# Substitutions in a minibinder against a Hint domain protein

Target, a Hedgehog/Intein (Hint) domain-containing protein from Roseobacteraceae: MLLSHETAFARFTAVTATMAPPAPGLPAGTMLETEAGWSPVEEIRPGTRVATIDGGFCQVIAAHAVPPAPAPLWRIPGGTLGTCSDLLLPEGHFLALNGPDCRHLFGLPTVLAPVAALAGFEGIHRLPARPLPAHSLRFAEEEVVWAQTGARILMPGEAPGRHFQRLDYGQTRALLMLRSGGNLAPDLAA

Starting binder, 64 residues: NRAELEERKRELQKEFNALRREIEARPPNPRGRRPGNDPDDPADRRLDALRSELYEVVEALRRQ

Backbone model:
């Protein structure tokens, strides 16, 4: 029956639209800081204690390989955001930013920026989508961890609570405009 | 050389972990934890310096 099919499709679509997308994984080779030192994400296991920005060392409660899927990929050049080497992030990641300008603009010491909103800042740019081996880590509560030295990456928690303010695209661009002295490259279509 | 880098790594990791544990012993923040991400806190600046130094040693070992 066309009505039954359309009704099932509409209901199925509505359920899909209300579900949160799964957290993106970190590409294999991404170095995270643990109690035992810097470790590639693919070597991290449940029970590993990972350094976090406000919780000390927190245990990973789940770790697994993420099936490769093409998604927009972002390059954060080494030397950007406190990193000492290049960082590759699939679309959907958030990075924590901190500093006095965050306090001035948002009243908060730390805020989360979507990686896509960082486009053009200090050479951050999009790469063609490609499938990469990636790994997902989950904590008891959402945490921000250290990657490639100074990058601060949001990691999901099992608990539904959120501990950090997420900025939208415009709020992120406003912060970056302040940090760049008004010299922020526009979002590049390349 | 590799032996010197391995010794340096062990020393830095020990210092980093000790400082991290000292900070965790401080009174908790409103989230029930102590913030470790304050650019105005000398302990957090020292952690950042150790973090960077450790990463440099690890990368040098990977090139060996």

The target site combines strand residues, including Met31, Glu33, Trp38, Phe57 and Trp146, with loops bearing Glu35, Asp54 and Thr149. The binder meets it with two helices and their connecting loop. All structures and binding effects here are computed, not measured. Each variant substitutes binder residues in the parent sequence, the best design up to that point.

## 1. F16Y+L19V+G36P+Y55F

In helix 1, Phe16 packs against target Glu33 and Phe57, while Leu19 makes no steady contact. Loop residue Gly36 grazes target Ile53. In helix 2, Tyr55 lies against target Met31, Trp38 and Cys84, hydrogen-bonding to Ser85 and Gln148.

The predicted outcome is essentially no change. Phe55 keeps the packing without the hydrogen bonds, and Tyr16 bonds to target Glu33 but leaves Phe57. The Tyr55 hydroxyl appears dispensable, although gains and losses may cancel.

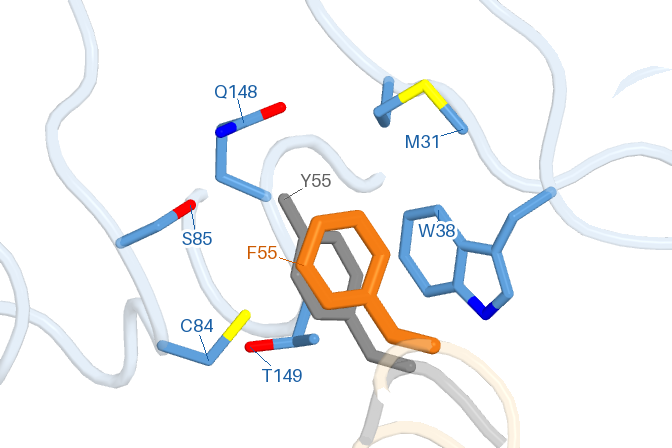
Y55F beside target Met31, Trp38 and Ser85, with the old side chain gray, the new one orange and target residues blue. Here and below, any dashes link polar atoms that lie close in one sampled model; the text follows the consensus of the predictions, so the two can differ.

## 2. P39H+R62L

Loop residue Pro39 brushes target Asn98 and Gly99, and Arg62 in helix 2 rests on target Met31.

Affinity will probably decrease. No reliable complex emerges, so contacts cannot explain the decline.

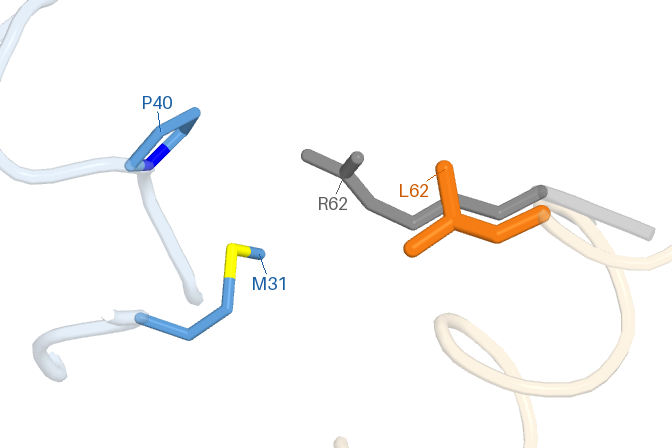
R62L near target Met31 and Pro40.

## 3. R33N+N37Q

In the loop, Arg33 forms salt bridges with target Glu141 and Glu143, while Asn37 hydrogen-bonds to target Asn98, Thr110 and Arg152.

This variant should bind less avidly than the parent sequence, and its placement is uncertain. Removing the charge or lengthening the amide could each disturb the loop's polar contacts.

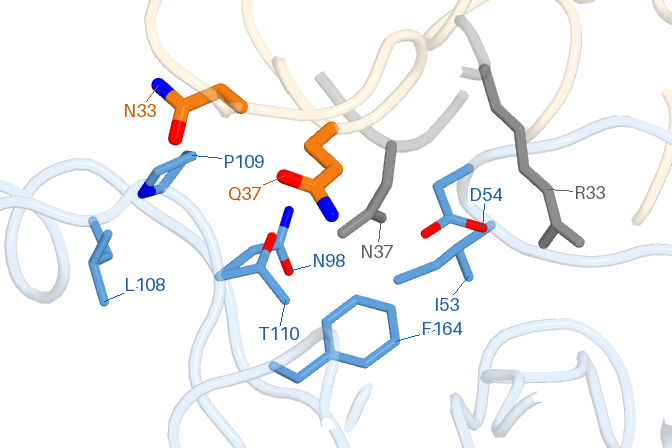
R33N+N37Q near target Ile53, Asp54 and Asn98.

## 4. R20L+R31N+R33Y+P35V

Arg20 in helix 1 hydrogen-bonds to the target's Thr52 backbone and packs on Phe57. In the loop, Arg31 pairs with target Asp54, Arg33 pairs with Glu141 and Glu143, and Pro35 skims Ile53 and Asp54.

The predicted result is far better, making this the parent sequence. The binder shifts, and Leu20 settles against target Ala51, Gly56 and Phe57. Tyr33 meets target Leu108, Val35 meets Pro109, and Asn31 has no steady partner. Leucine plausibly suits its nonpolar patch better than arginine, but its contribution is not isolated.

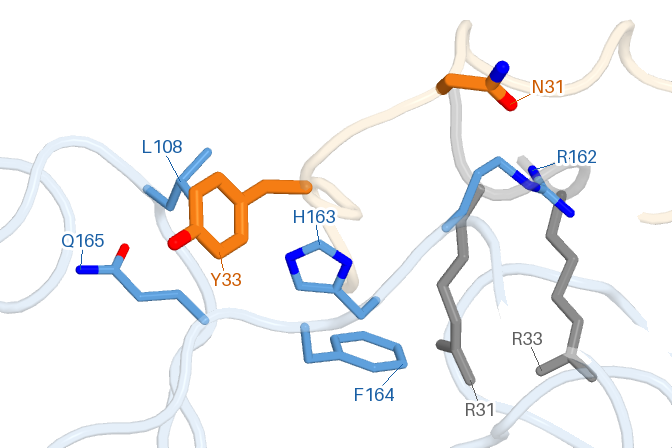
R31N+R33Y near target Leu108 and His163, with the binders superimposed.

## 5. D48H+R51K

In helix 2, Asp48 has no steady contact, and Arg51 packs against target Trp146 and Thr149.

The variant probably binds much less strongly, and no dependable pose is found. Lysine keeps the charge but lacks arginine's flat guanidinium group, which often suits tryptophan neighbors; His48 could also be responsible.

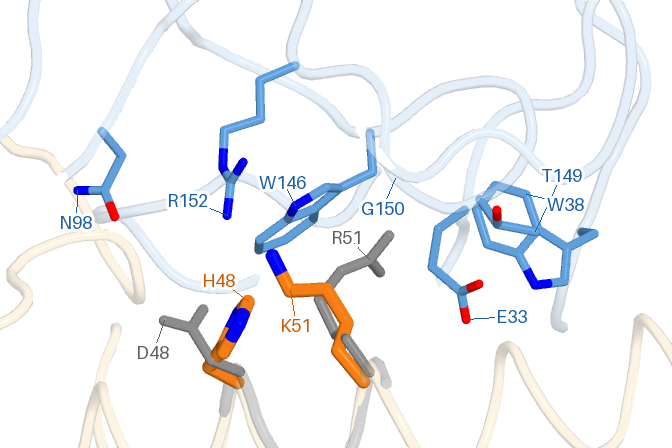
D48H+R51K near target Glu33, Trp38 and Trp146, with the binders superimposed.

## 6. L20R+E24D+Y33R+N37P

Leu20 covers target Ala51, Gly56 and Phe57, and Glu24, also in helix 1, pairs with target Arg49. Tyr33 touches target Leu108, and the Asn37 backbone bonds to Asn98.

Relative to the parent sequence, these substitutions sharply lower predicted affinity, leaving the binding mode unresolved. Possible causes include returning a charge to the nonpolar patch and proline's lack of a backbone hydrogen-bond donor.

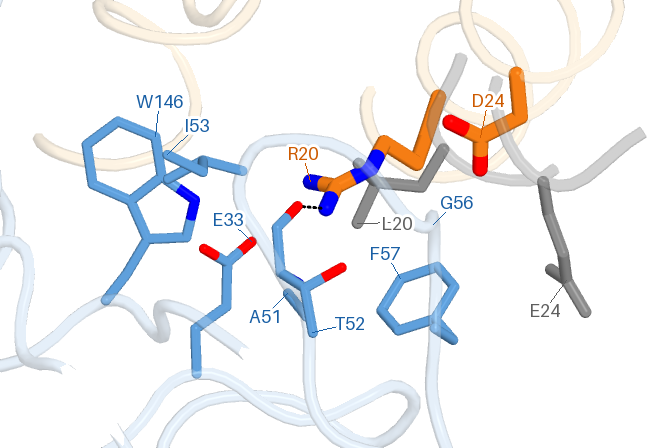
L20R+E24D near target Ala51, Gly56 and Phe57.

## 7. R21Y+P30E+R51K+R62L

Arg21 in helix 1 pairs with target Glu35 but lies near the like-charged Arg49. Arg51 contacts target Trp146 and Thr149, while Pro30 and Arg62 lack steady partners.

The computed outcome is a large decline, without a credible pose. R51K recurs from variant 5 and R62L from variant 2, making both suspect without establishing either as the cause.

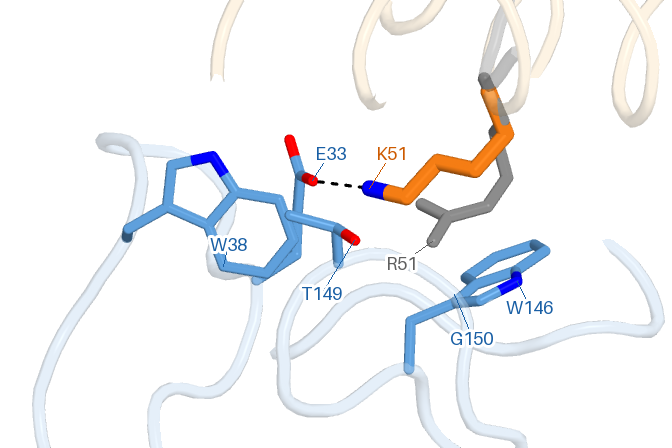
R51K near target Trp38, Trp146 and Thr149.

## 8. F16Y+N31R

Phe16 packs on target Glu33, and Asn31 in the loop makes no lasting contact.

Affinity will probably fall steeply, and the model cannot place the binder confidently. Tyr16 is tolerated in variant 1 and Arg31 occurs in the starting binder, so the effect may depend on the surrounding sequence.

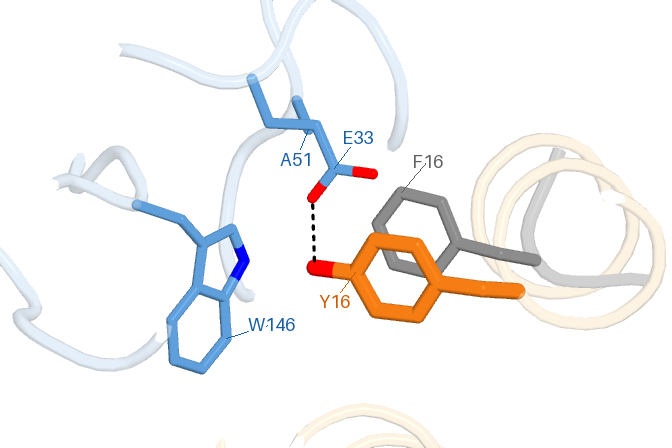
F16Y near target Glu33, Ala51 and Trp146.

## 9. Y33R+E59M

Tyr33 rests on target Leu108, while Glu59 in helix 2 has no steady partner.

This variant should bind more avidly and becomes the parent sequence. Arg33 forms salt bridges with target Asp54, Glu141 and Glu143 and packs on His163, while Met59 meets target Met31. Charge complementarity and added nonpolar contact could both help. Variant 4 may therefore have improved despite losing Arg33.

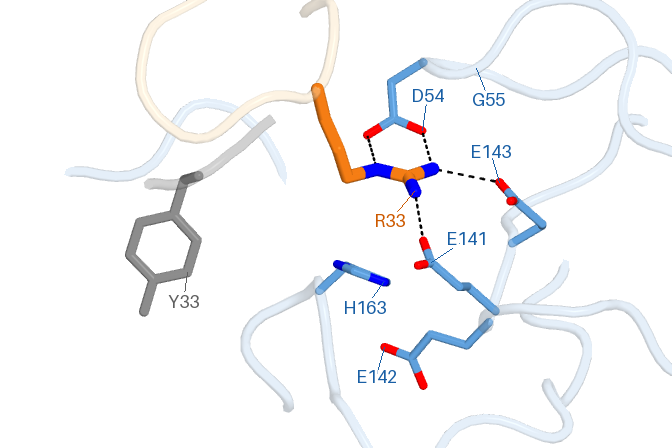
Y33R near target Asp54, Glu141 and Glu143, with the binders superimposed.

## 10. F16R+E24D+R33Y+Y55M

Phe16 packs on target Glu33, Ala51 and Phe57, and Glu24 bonds to the Phe57 backbone. Arg33 engages the target's acidic cluster, and Tyr55 lies against Met31 and Trp38.

The predicted result is worse. Arg16 pairs with target Glu33 but abandons Ala51 and Phe57, the shorter Asp24 loses the backbone bond, and Tyr33 only grazes His163. Met55 retains the packing but not the bond to target Ser85. The new salt bridge apparently cannot offset these losses.

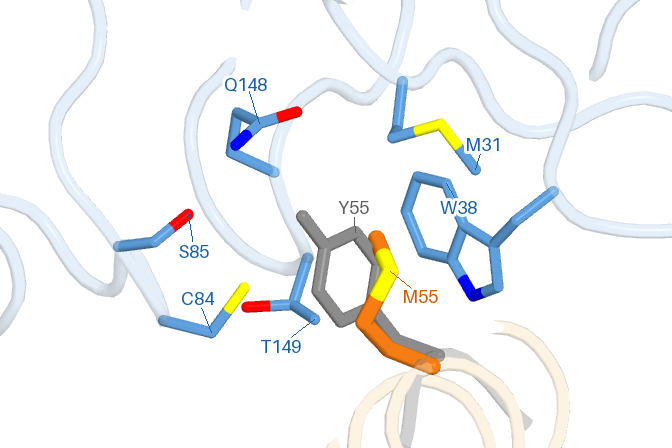
Y55M beside target Met31, Trp38 and Ser85.

## 11. D40E+V58E

Loop residue Asp40 has no steady contact, and Val58 in helix 2 packs on target Trp38.

The variant probably binds about as strongly as the parent sequence, which is retained. Glu40 remains unengaged, and Glu58 still touches target Trp38, perhaps through its methylene groups.

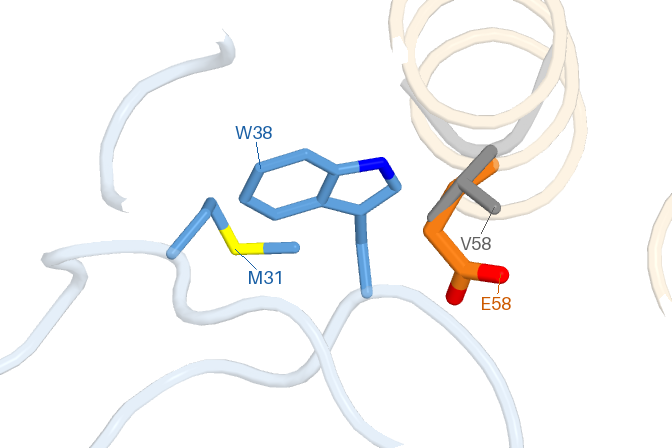
V58E near target Met31 and Trp38.

## 12. K9F+L20V+Y55R+M59L

Lys9 in helix 1 bonds to the target's Ala36 backbone, and Leu20 covers Ala51, Gly56 and Phe57. Tyr55 and Met59 both touch target Met31.

Against the parent sequence, predicted affinity drops substantially. The binder shifts: Phe9 has no steady partner, Val20 reaches only target Phe57, and Arg55 and Leu59 contact Cys84 but leave Met31. Phe16 also loses target Ala51 and Phe57. Poorer nonpolar packing by both helices is a plausible cause.

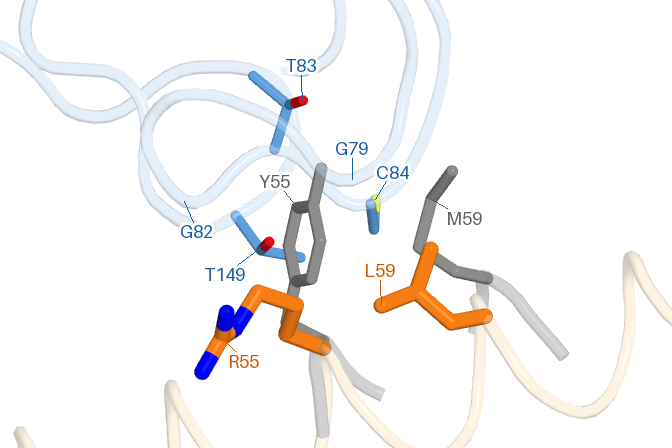
Y55R+M59L near target Thr83, Cys84 and Thr149, with the binders superimposed.

## 13. N17T+E24K+D48E+L54I

In helix 1, Asn17 and Glu24 hydrogen-bond to the backbones of target Glu35 and Phe57, respectively. In helix 2, Asp48 brushes target Trp146 and Leu54 brushes Trp38.

The predicted outcome is a major decline, with no trustworthy complex. Lys24 could be repelled by target Arg49, and the β-branched Thr17 and Ile54 may destabilize the helices.

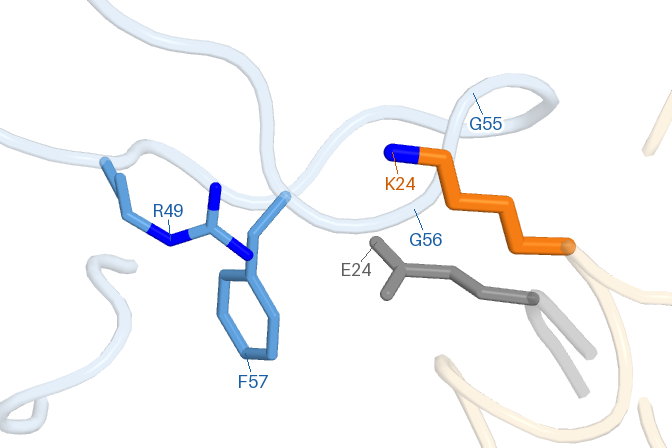
E24K near target Arg49, Gly56 and Phe57.

## 14. Y55T+V58I

Tyr55 packs on target Met31, Trp38, Cys84, Gln148 and Thr149 and bonds to Ser85. Val58 touches target Trp38.

Affinity will probably stay about level, so the parent sequence stands. In a shifted pose, Thr55 bonds to target Thr149, Ile58 packs on Cys84 and Thr149, and Phe16 trades Ala51 and Phe57 for Trp146. This rearrangement may compensate for the missing ring.

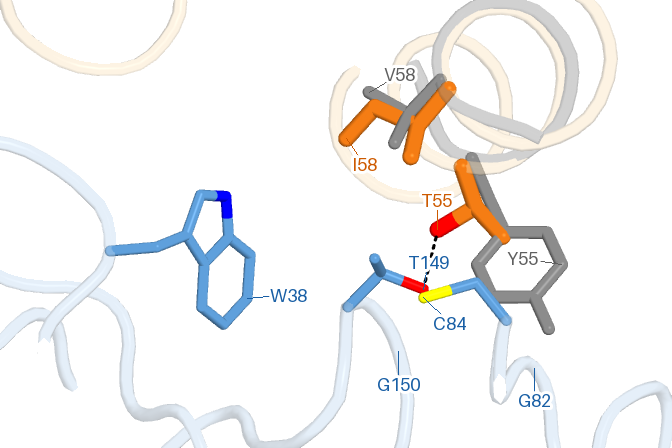
Y55T+V58I near target Trp38, Cys84 and Thr149, with the binders superimposed.

## 15. R21H+Y55W

Arg21 pairs with target Glu35 close to Arg49, and Tyr55 occupies the surface around target Met31 and Trp38.

This variant should bind about as avidly as the parent sequence and is not carried forward. His21 hydrogen-bonds to target Glu35 and packs on Phe57. Trp55 keeps tyrosine's packing partners without the Ser85 bond, suggesting room for different aromatic rings.

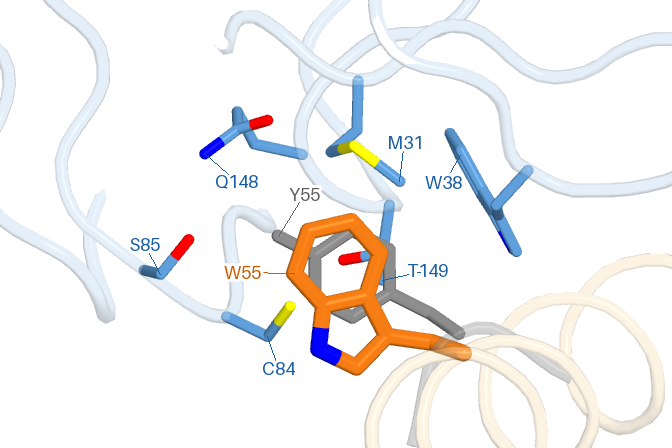
Y55W beside target Met31, Trp38 and Cys84.

## Final design and target preferences

Variant 9 is the best overall, with a confidently modelled interface and much better predicted binding than the start. It carries R20L+R31N+P35V+E59M, with Arg33 restored.

Final sequence: NRAELEERKRELQKEFNALLREIEARPPNPNGRRVGNDPDDPADRRLDALRSELYEVVMALRRQ

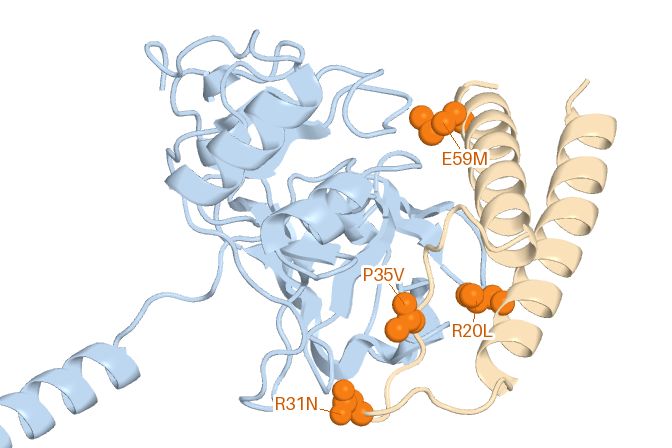
The final complex, with the target pale blue, the binder pale orange and side chains that differ from the start as orange spheres.

The predictions favor nonpolar packing by binder Phe16 and Leu20 on target Ala51 and Phe57, flanked by hydrogen bonds from Asn17 and Glu24 to the target backbone. In the loop, they favor Arg33 against the acidic cluster of target Asp54, Glu141 and Glu143, and Asn37 beside target Asn98 and Arg152. In helix 2, they favor Arg51 against target Glu33, Trp38 and Trp146, and Met59 against Met31. Aromatic rings at binder position 55 preserve the packing around target Met31 and Trp38, although threonine is tolerated alongside Ile58 in a shifted pose.

The predictions disfavor variants carrying Lys51, Arg55 or Leu62, a replacement for Glu24 or Asn37, or a smaller or charged residue in place of Leu20. Because every variant combines substitutions, these position-specific preferences remain inferences.